Side-chain substitutions in a minibinder against a Bacillota MPN domain

The target was an MPN domain-containing protein from Bacillota, possibly a single domain of a longer chain. Its site combined a hydrophobic patch, formed by strands and a neighbouring helix, with a rim of polar and charged residues.

Target sequence: MNEEVIFPKTLYHQMLEHGFAKLPFEACGLLSGKGNLVQSVWQLKNELKSANRFFVSKTLLQDTLEKIRKKEEHVLAIYHTHPSTDPIPSNLDIHNHPDNRIDMVIISYKSSPPKTKWYNILGQNYVERPFYIDLAC

Starting binder, a helical design of 63 residues: MTLDEILKAVFEKFKKLAKDLDDLIKFYFGFAKFIEELIEKIKDDPDNFDEILDKMLEEYKKQ

Predicted starting complex, target first:
Amino acid sequence: MNEEVIFPKTLYHQMLEHGFAKLPFEACGLLSGKGNLVQSVWQLKNELKSANRFFVSKTLLQDTLEKIRKKEEHVLAIYHTHPSTDPIPSNLDIHNHPDNRIDMVIISYKSSPPKTKWYNILGQNYVERPFYIDLAC
Amino acid sequence: MTLDEILKAVFEKFKKLAKDLDDLIKFYFGFAKFIEELIEKIKDDPDNFDEILDKMLEEYKKQ
């Protein structure tokens, strides 16, 4: 049984603001924490000015992953944005996904307010995982 | 080869090379550039897909 994800309000808004600031281009990053609790948001620099592709340097990723390890957290999900499309994984999103231990989060700015979906990726399939924003901080 | 077949072959071979989850995450964020380069090289030499892919993965790993 998949546990619901707990996403602290301040961290959730940091993720949304990152994606908004990068429009009309795709933004991406990492979510880390323990178990079902998001504890950190890591905004990554997409070196491509593109609405549907991203590239992040190996050096930045290595540095970020080391910081996550030093905090004794794990990568829970990779997030990316869809500036103008629904928050649904494309075939490319599914094929490229690194591992079933890592979830995928998509934020769509097609509408206002943005729509965020959290997915488990299982082979060539995906299943929505519920999450809620924790207002207690 | 279809795009789907190319993507599956790349992912399958890279999973065998990856030491850990960190390697998989790093490859994910570099994947778009890797695939673009691979497609260009296959276009120039379509009969040597496996050799081209193996060489590119070796070069990627040395970085």

The binder's second helix made most of the initial contacts, setting Phe29 among target Cys28, Leu30, Leu44, Phe54, Val56, Leu61 and Ile78, and Tyr28 beside target Asn96, His97 and Pro98. All structures and binding effects described here were computed, not measured. Each trial made substitutions in the best binder so far, called the reference, and these were carried forward only where stated.

Trial 1 changed tyrosine 28 to phenylalanine and glutamine 63 to tryptophan. Versus the reference, the variant was predicted to bind about equally well. Phe28 kept the tyrosine's neighbours and added target Met104, while Trp63 rested on target Lys58. The tyrosine hydroxyl therefore seemed dispensable.

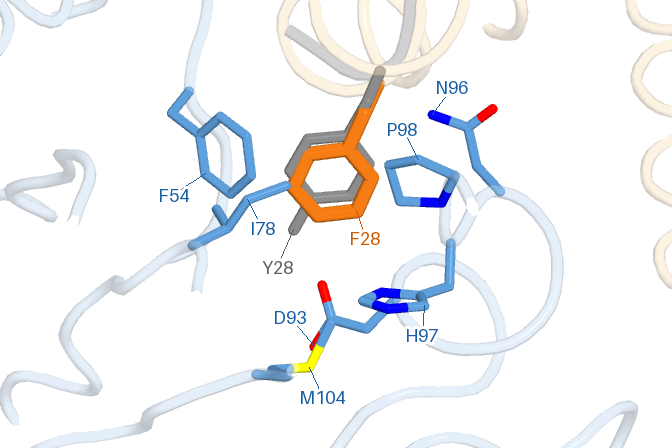
Tyrosine 28 to phenylalanine, with the old side chain gray, the new one orange, and target residues including Phe54, Asn96 and Met104 blue. Each close-up shows one of several predicted models, with close polar atoms joined by dashes; the description keeps to bonds found in a majority of the models.

Trial 2 changed lysine 26 to tyrosine and alanine 32 to lysine. For this variant, modelled binding deteriorated. Tyr26 spread along the target helix from Lys58 to Leu65 but gave up the hydrogen bond to target Gln62. Lys32 brought a positive charge close to target Arg53, a plausible source of repulsion.

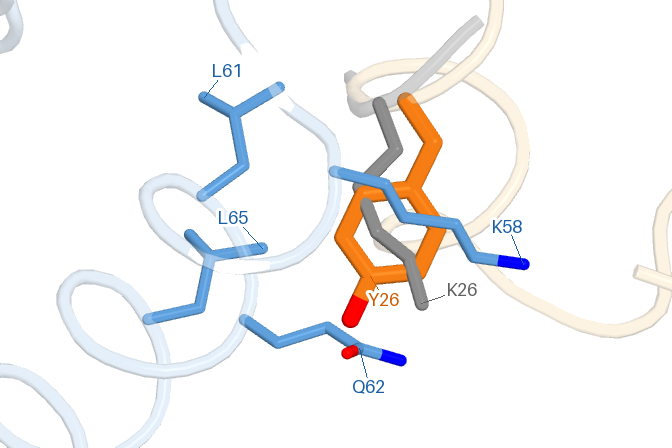
Lysine 26 to tyrosine, beside target Lys58, Leu61, Gln62 and Leu65.

Trial 3 changed lysine 8 to alanine and phenylalanine 29 to leucine. Predicted binding went down. Binder position 8 had no lasting contact in either form. Leu29 preserved the backbone hydrogen bond with target Val56 but no longer reached target Cys28, Leu30 or Leu44, suggesting that it underfilled the pocket.

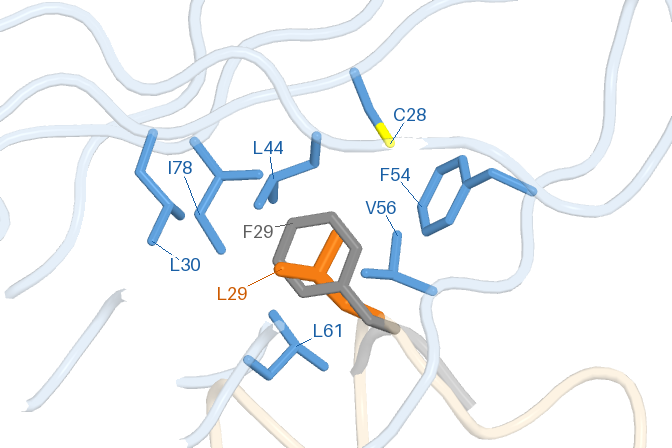
Phenylalanine 29 to leucine, among target Cys28, Leu30, Leu44 and Val56.

Trial 4 changed leucine 24 to asparagine and phenylalanine 31 to alanine. In terms of computed binding, the pair made the binder inferior to the reference. Binder position 24 shifted from target Asp99 to Pro98. Ala31 still touched target Asn96, though a methyl group presumably covered less surface than the ring had.

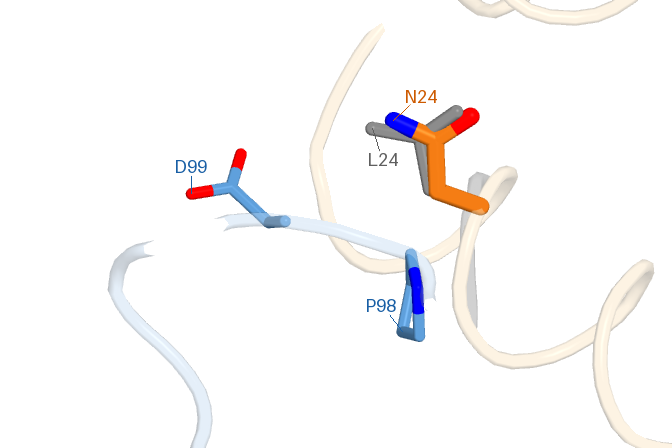
Leucine 24 to asparagine, near target Pro98 and Asp99.

Trial 5 changed aspartate 22 to phenylalanine and lysine 33 to tryptophan. With these in place, the binder was predicted to underperform the reference by a wide margin. Asp22 had formed a salt bridge with target Arg69, and Lys33 had lain against target Phe55. Phenylalanine could not supply that charge, but the variant could not be placed reliably, leaving the cause uncertain.

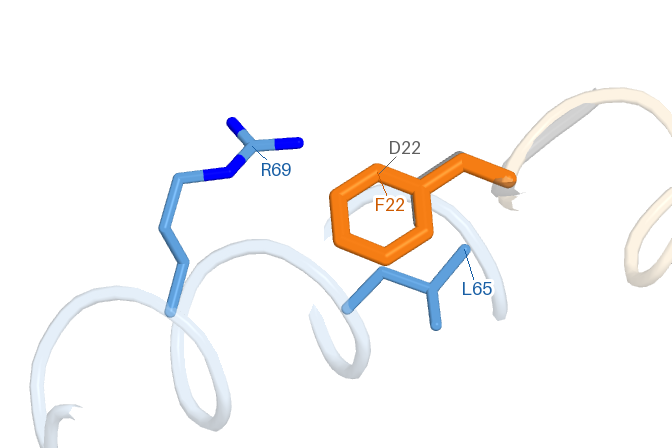
Aspartate 22 to phenylalanine, with target Leu65 and Arg69.

Trial 6 changed isoleucine 25 to tyrosine, lysine 26 to arginine and tyrosine 28 to histidine. Against the reference, this was modelled as a far weaker binder. No dependable binding geometry emerged. Ile25 had sat against target Val75, where tyrosine may have been too bulky, although the binder residues facing target Gln62 and Pro98 changed too.

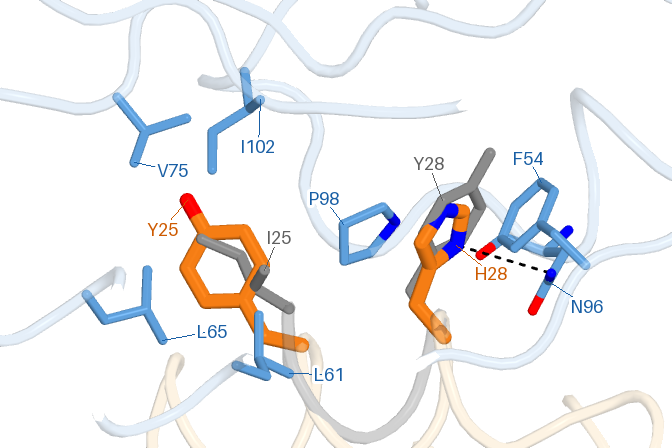
Tyrosine 28 to histidine and isoleucine 25 to tyrosine, with target Phe54, Val75, Asn96 and Pro98.

Trial 7 changed isoleucine 25 to valine and phenylalanine 29 to tryptophan. Predicted binding deteriorated sharply. The complex was too uncertain for new contacts to be read. Valine may have loosened the fit against target Val75, or the larger indole may have strained the phenylalanine's pocket.

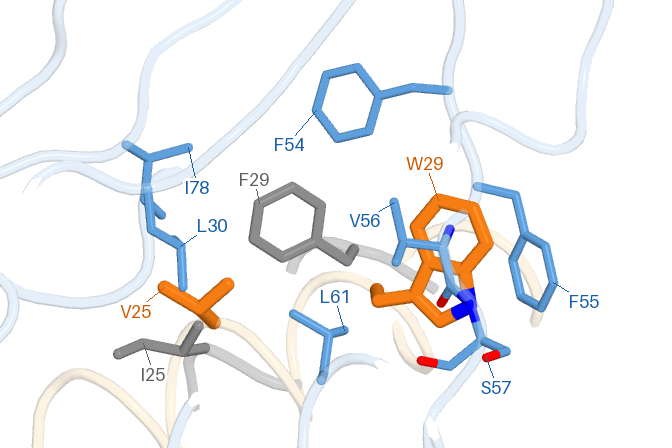
Phenylalanine 29 to tryptophan and isoleucine 25 to valine, overlaid on the reference pose beside target Leu30, Phe54, Val56 and Leu61.

Trial 8 changed phenylalanine 29 to tryptophan and phenylalanine 31 to glutamine. Computed binding went down steeply. Trp29 occupied the pocket but lost target Leu30, Gln31 stayed against target Asn96, and binder Leu7 parted from target Leu92. A second large loss with tryptophan pointed to a shape mismatch, though neither trial isolated it.

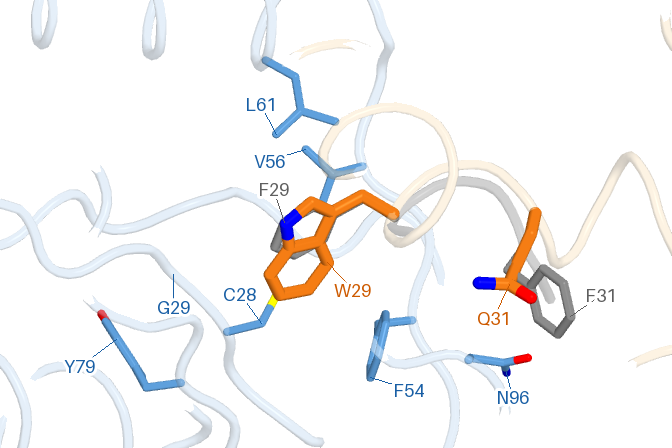
Phenylalanine 29 to tryptophan and phenylalanine 31 to glutamine, with target Cys28, Phe54, Val56 and Asn96.

Trial 9 changed phenylalanine 29 to tyrosine and lysine 33 to glutamate. In predicted binding, the result was far inferior to the reference. Tyr29 gained a hydrogen bond to the backbone of target Gly29 but lost target Ile78, while Glu33 remained on target Phe55. The new bond may not have repaid the cost of burying a hydroxyl, and the charge reversal could also have contributed.

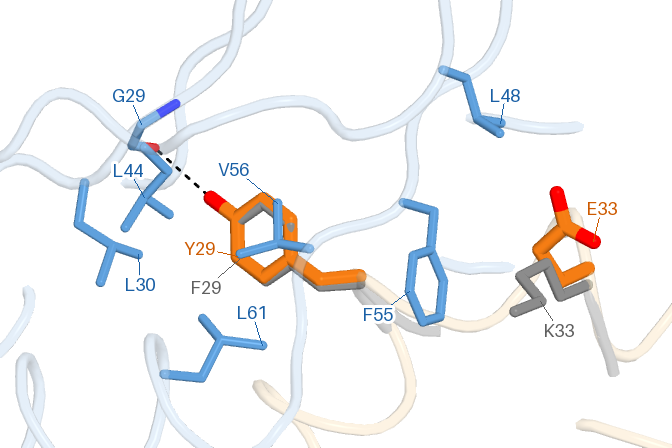
Phenylalanine 29 to tyrosine and lysine 33 to glutamate, with target Gly29, Leu30, Phe55 and Val56.

Trial 10 changed leucine 24 to isoleucine and phenylalanine 31 to aspartate. So altered, the binder was expected to underperform the reference. Ile24 touched target Pro98 instead of Asp99, and Asp31 exchanged contact with target Asn96 for a salt bridge to target Arg53. Binder Leu7 and Phe29 lost target Leu92 and Phe54 respectively, which may have outweighed the new charge pair.

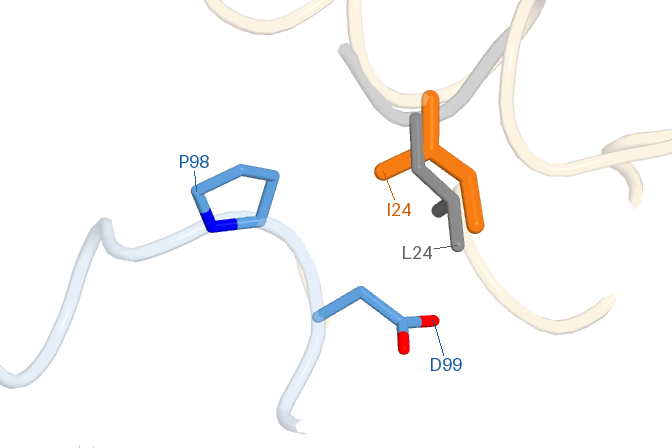
Leucine 24 to isoleucine, near target Pro98 and Asp99.

Trial 11 changed leucine 24 to glutamine, lysine 26 to glutamate and tyrosine 28 to lysine. Versus the reference, this variant was predicted to be the stronger binder, and all three substitutions were carried forward. Gln24 hydrogen-bonded to the side chain and backbone of target Asp99, which leucine had merely touched. Lys28 kept most of the tyrosine's packing and added hydrogen bonds to target Asn96, His97 and the Asp93 backbone. Glu26 still touched target Gln62 but lacked the former hydrogen bond. Satisfying the polar rim was a likely explanation, although no single substitution could be credited.

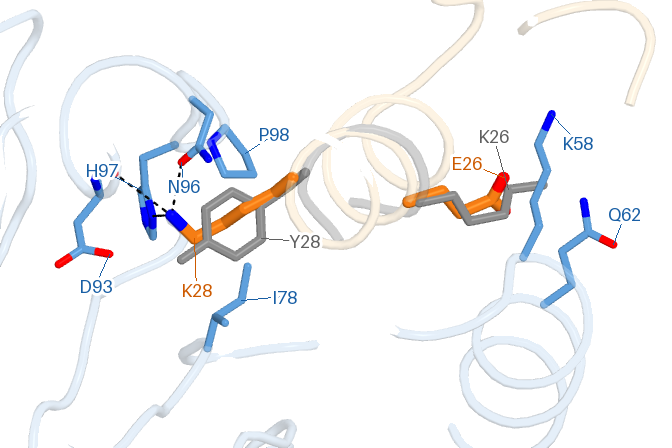
Tyrosine 28 to lysine and lysine 26 to glutamate, with target Gln62, Asp93, Asn96 and His97.

Trial 12 changed leucine 7 to glutamate and phenylalanine 11 to glycine. Modelled binding improved, and the variant became the reference. Glu7 retained contact with target Leu92 and His95, whereas Gly11 only grazed that histidine, giving up the ring's packing on target His95 through His97. Binder Asp4 and Lys15 gained hydrogen bonds to target His95 and the His97 backbone respectively. Removing the ring perhaps let the first helix settle against the rim.

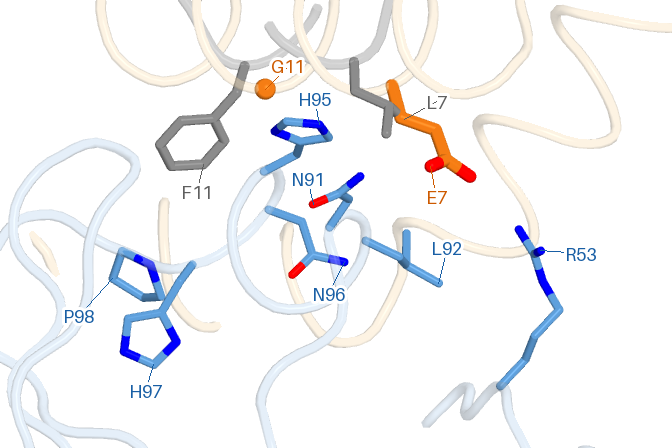
Leucine 7 to glutamate and phenylalanine 11 to glycine, with target Leu92, His95, Asn96 and His97.

Trial 13 changed lysine 28 to serine and phenylalanine 31 to glutamine. Predicted binding fell a long way. The binder shifted, and neither new residue held a lasting contact. Serine was probably too short to replace the lysine's packing and hydrogen bonds, and the ring that had covered target Leu92 and Asn96 was also gone.

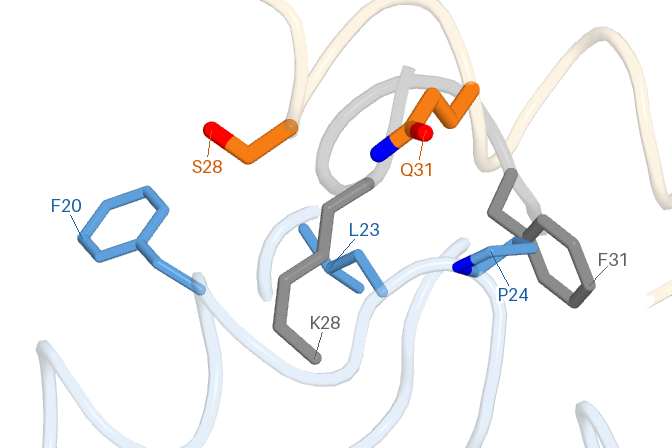
Lysine 28 to serine and phenylalanine 31 to glutamine, with the reference overlaid on the variant's pose and target Phe20, Leu23 and Pro24 drawn.

Trial 14 changed leucine 17 to lysine and alanine 32 to valine. In terms of computed binding, the variant was superior to the reference and replaced it. Binder position 17 had no stable target contact before or after. Val32 lay against target Arg53 as alanine had, perhaps offering more surface without the positive charge tried in trial 2. Binder Lys19 also gained a backbone hydrogen bond to target Arg101, and binder Ile25 reached target Leu61.

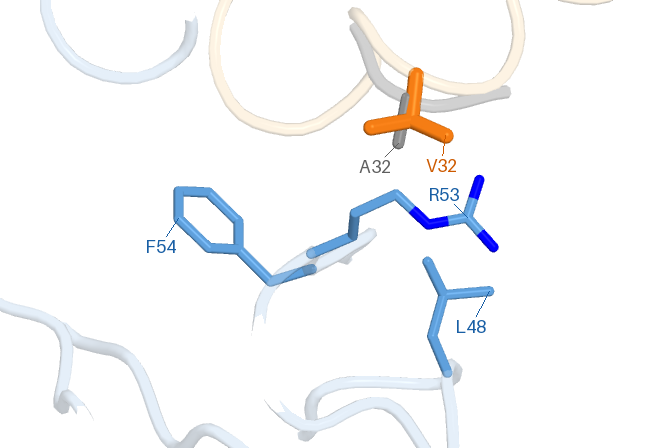
Alanine 32 to valine, beside target Leu48, Arg53 and Phe54.

Trial 15 changed aspartate 4 to phenylalanine, lysine 15 to asparagine and glutamate 26 to asparagine. With these in place, the binder was predicted to fall far short of the reference. Phe4 touched target Asn91 and His95 but could not hydrogen-bond to them as aspartate had. Asn15 kept its bond to the target His97 backbone but lost target Pro98, and Asn26 lost target Gln62. Any of these losses could have mattered.

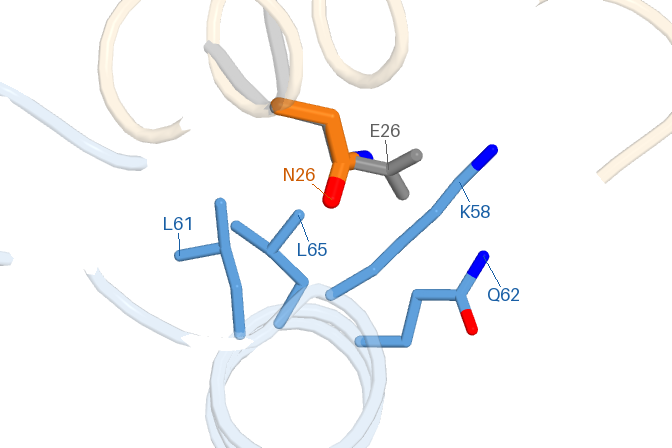
Glutamate 26 to asparagine, beside target Lys58, Leu61, Gln62 and Leu65.

Trial 16 changed glutamine 24 to glutamate and glycine 30 to alanine. Compared with the reference, this was modelled as a much weaker binder. Its position on the target was unresolved, so any explanation was tentative. Glutamate would have replaced a hydrogen-bond donor with a like charge beside target Asp99, and alanine added bulk where glycine had just brushed target Phe55.

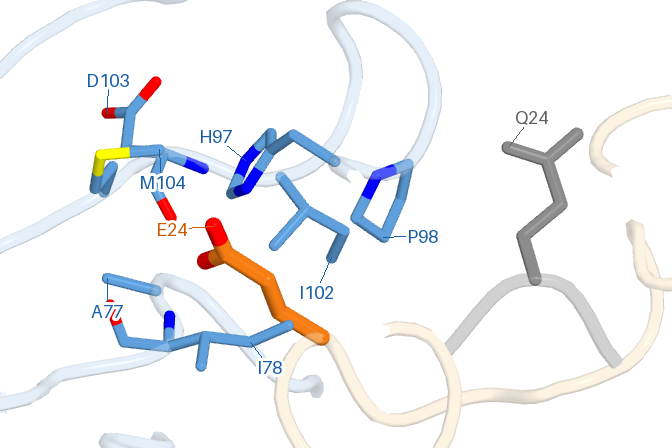
Glutamine 24 to glutamate, overlaid on the reference pose near target His97, Pro98, Ile102 and Asp103.

The best design came from trial 14 and combined the substitutions of trials 11, 12 and 14. It was predicted to bind far better than the starting binder, with a confidently modelled interface.

Final sequence: MTLDEIEKAVGEKFKKKAKDLDDQIEFKFGFVKFIEELIEKIKDDPDNFDEILDKMLEEYKKQ

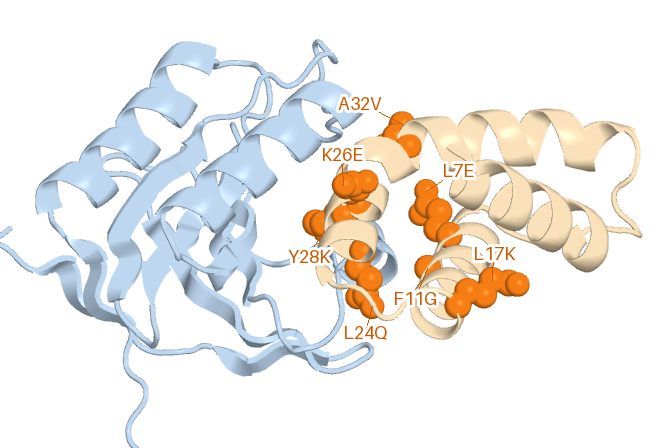
The final complex, with the target pale blue, the binder pale orange and the side chains that differ from the start as orange spheres.

Overall, the predictions favored a hydrophobic anchor flanked by hydrogen bonds, though substitutions always came in groups and individual roles remained inferences. The anchor was binder Phe29 in the pocket around target Leu30 and Ile78, supported by binder Ile25 and by binder Phe31 over target Leu92 and Asn96. Every variant that replaced one of those three fared worse, including those with leucine, tyrosine or tryptophan at position 29.

Along the target rim from Asn91 to Asp99, the predictions favored long hydrogen-bond donors, binder Gln24 and Lys28, with binder Asp4 and Lys15 adding bonds from the first helix. Binder Glu7 with Gly11 suited that face, and a compact nonpolar residue at binder position 32 suited target Arg53. On the binder, the choices to avoid appeared to be a positive charge at 32, a negative charge at 24, a short side chain at 28, and aromatic rings in place of the aspartates at 4 and 22.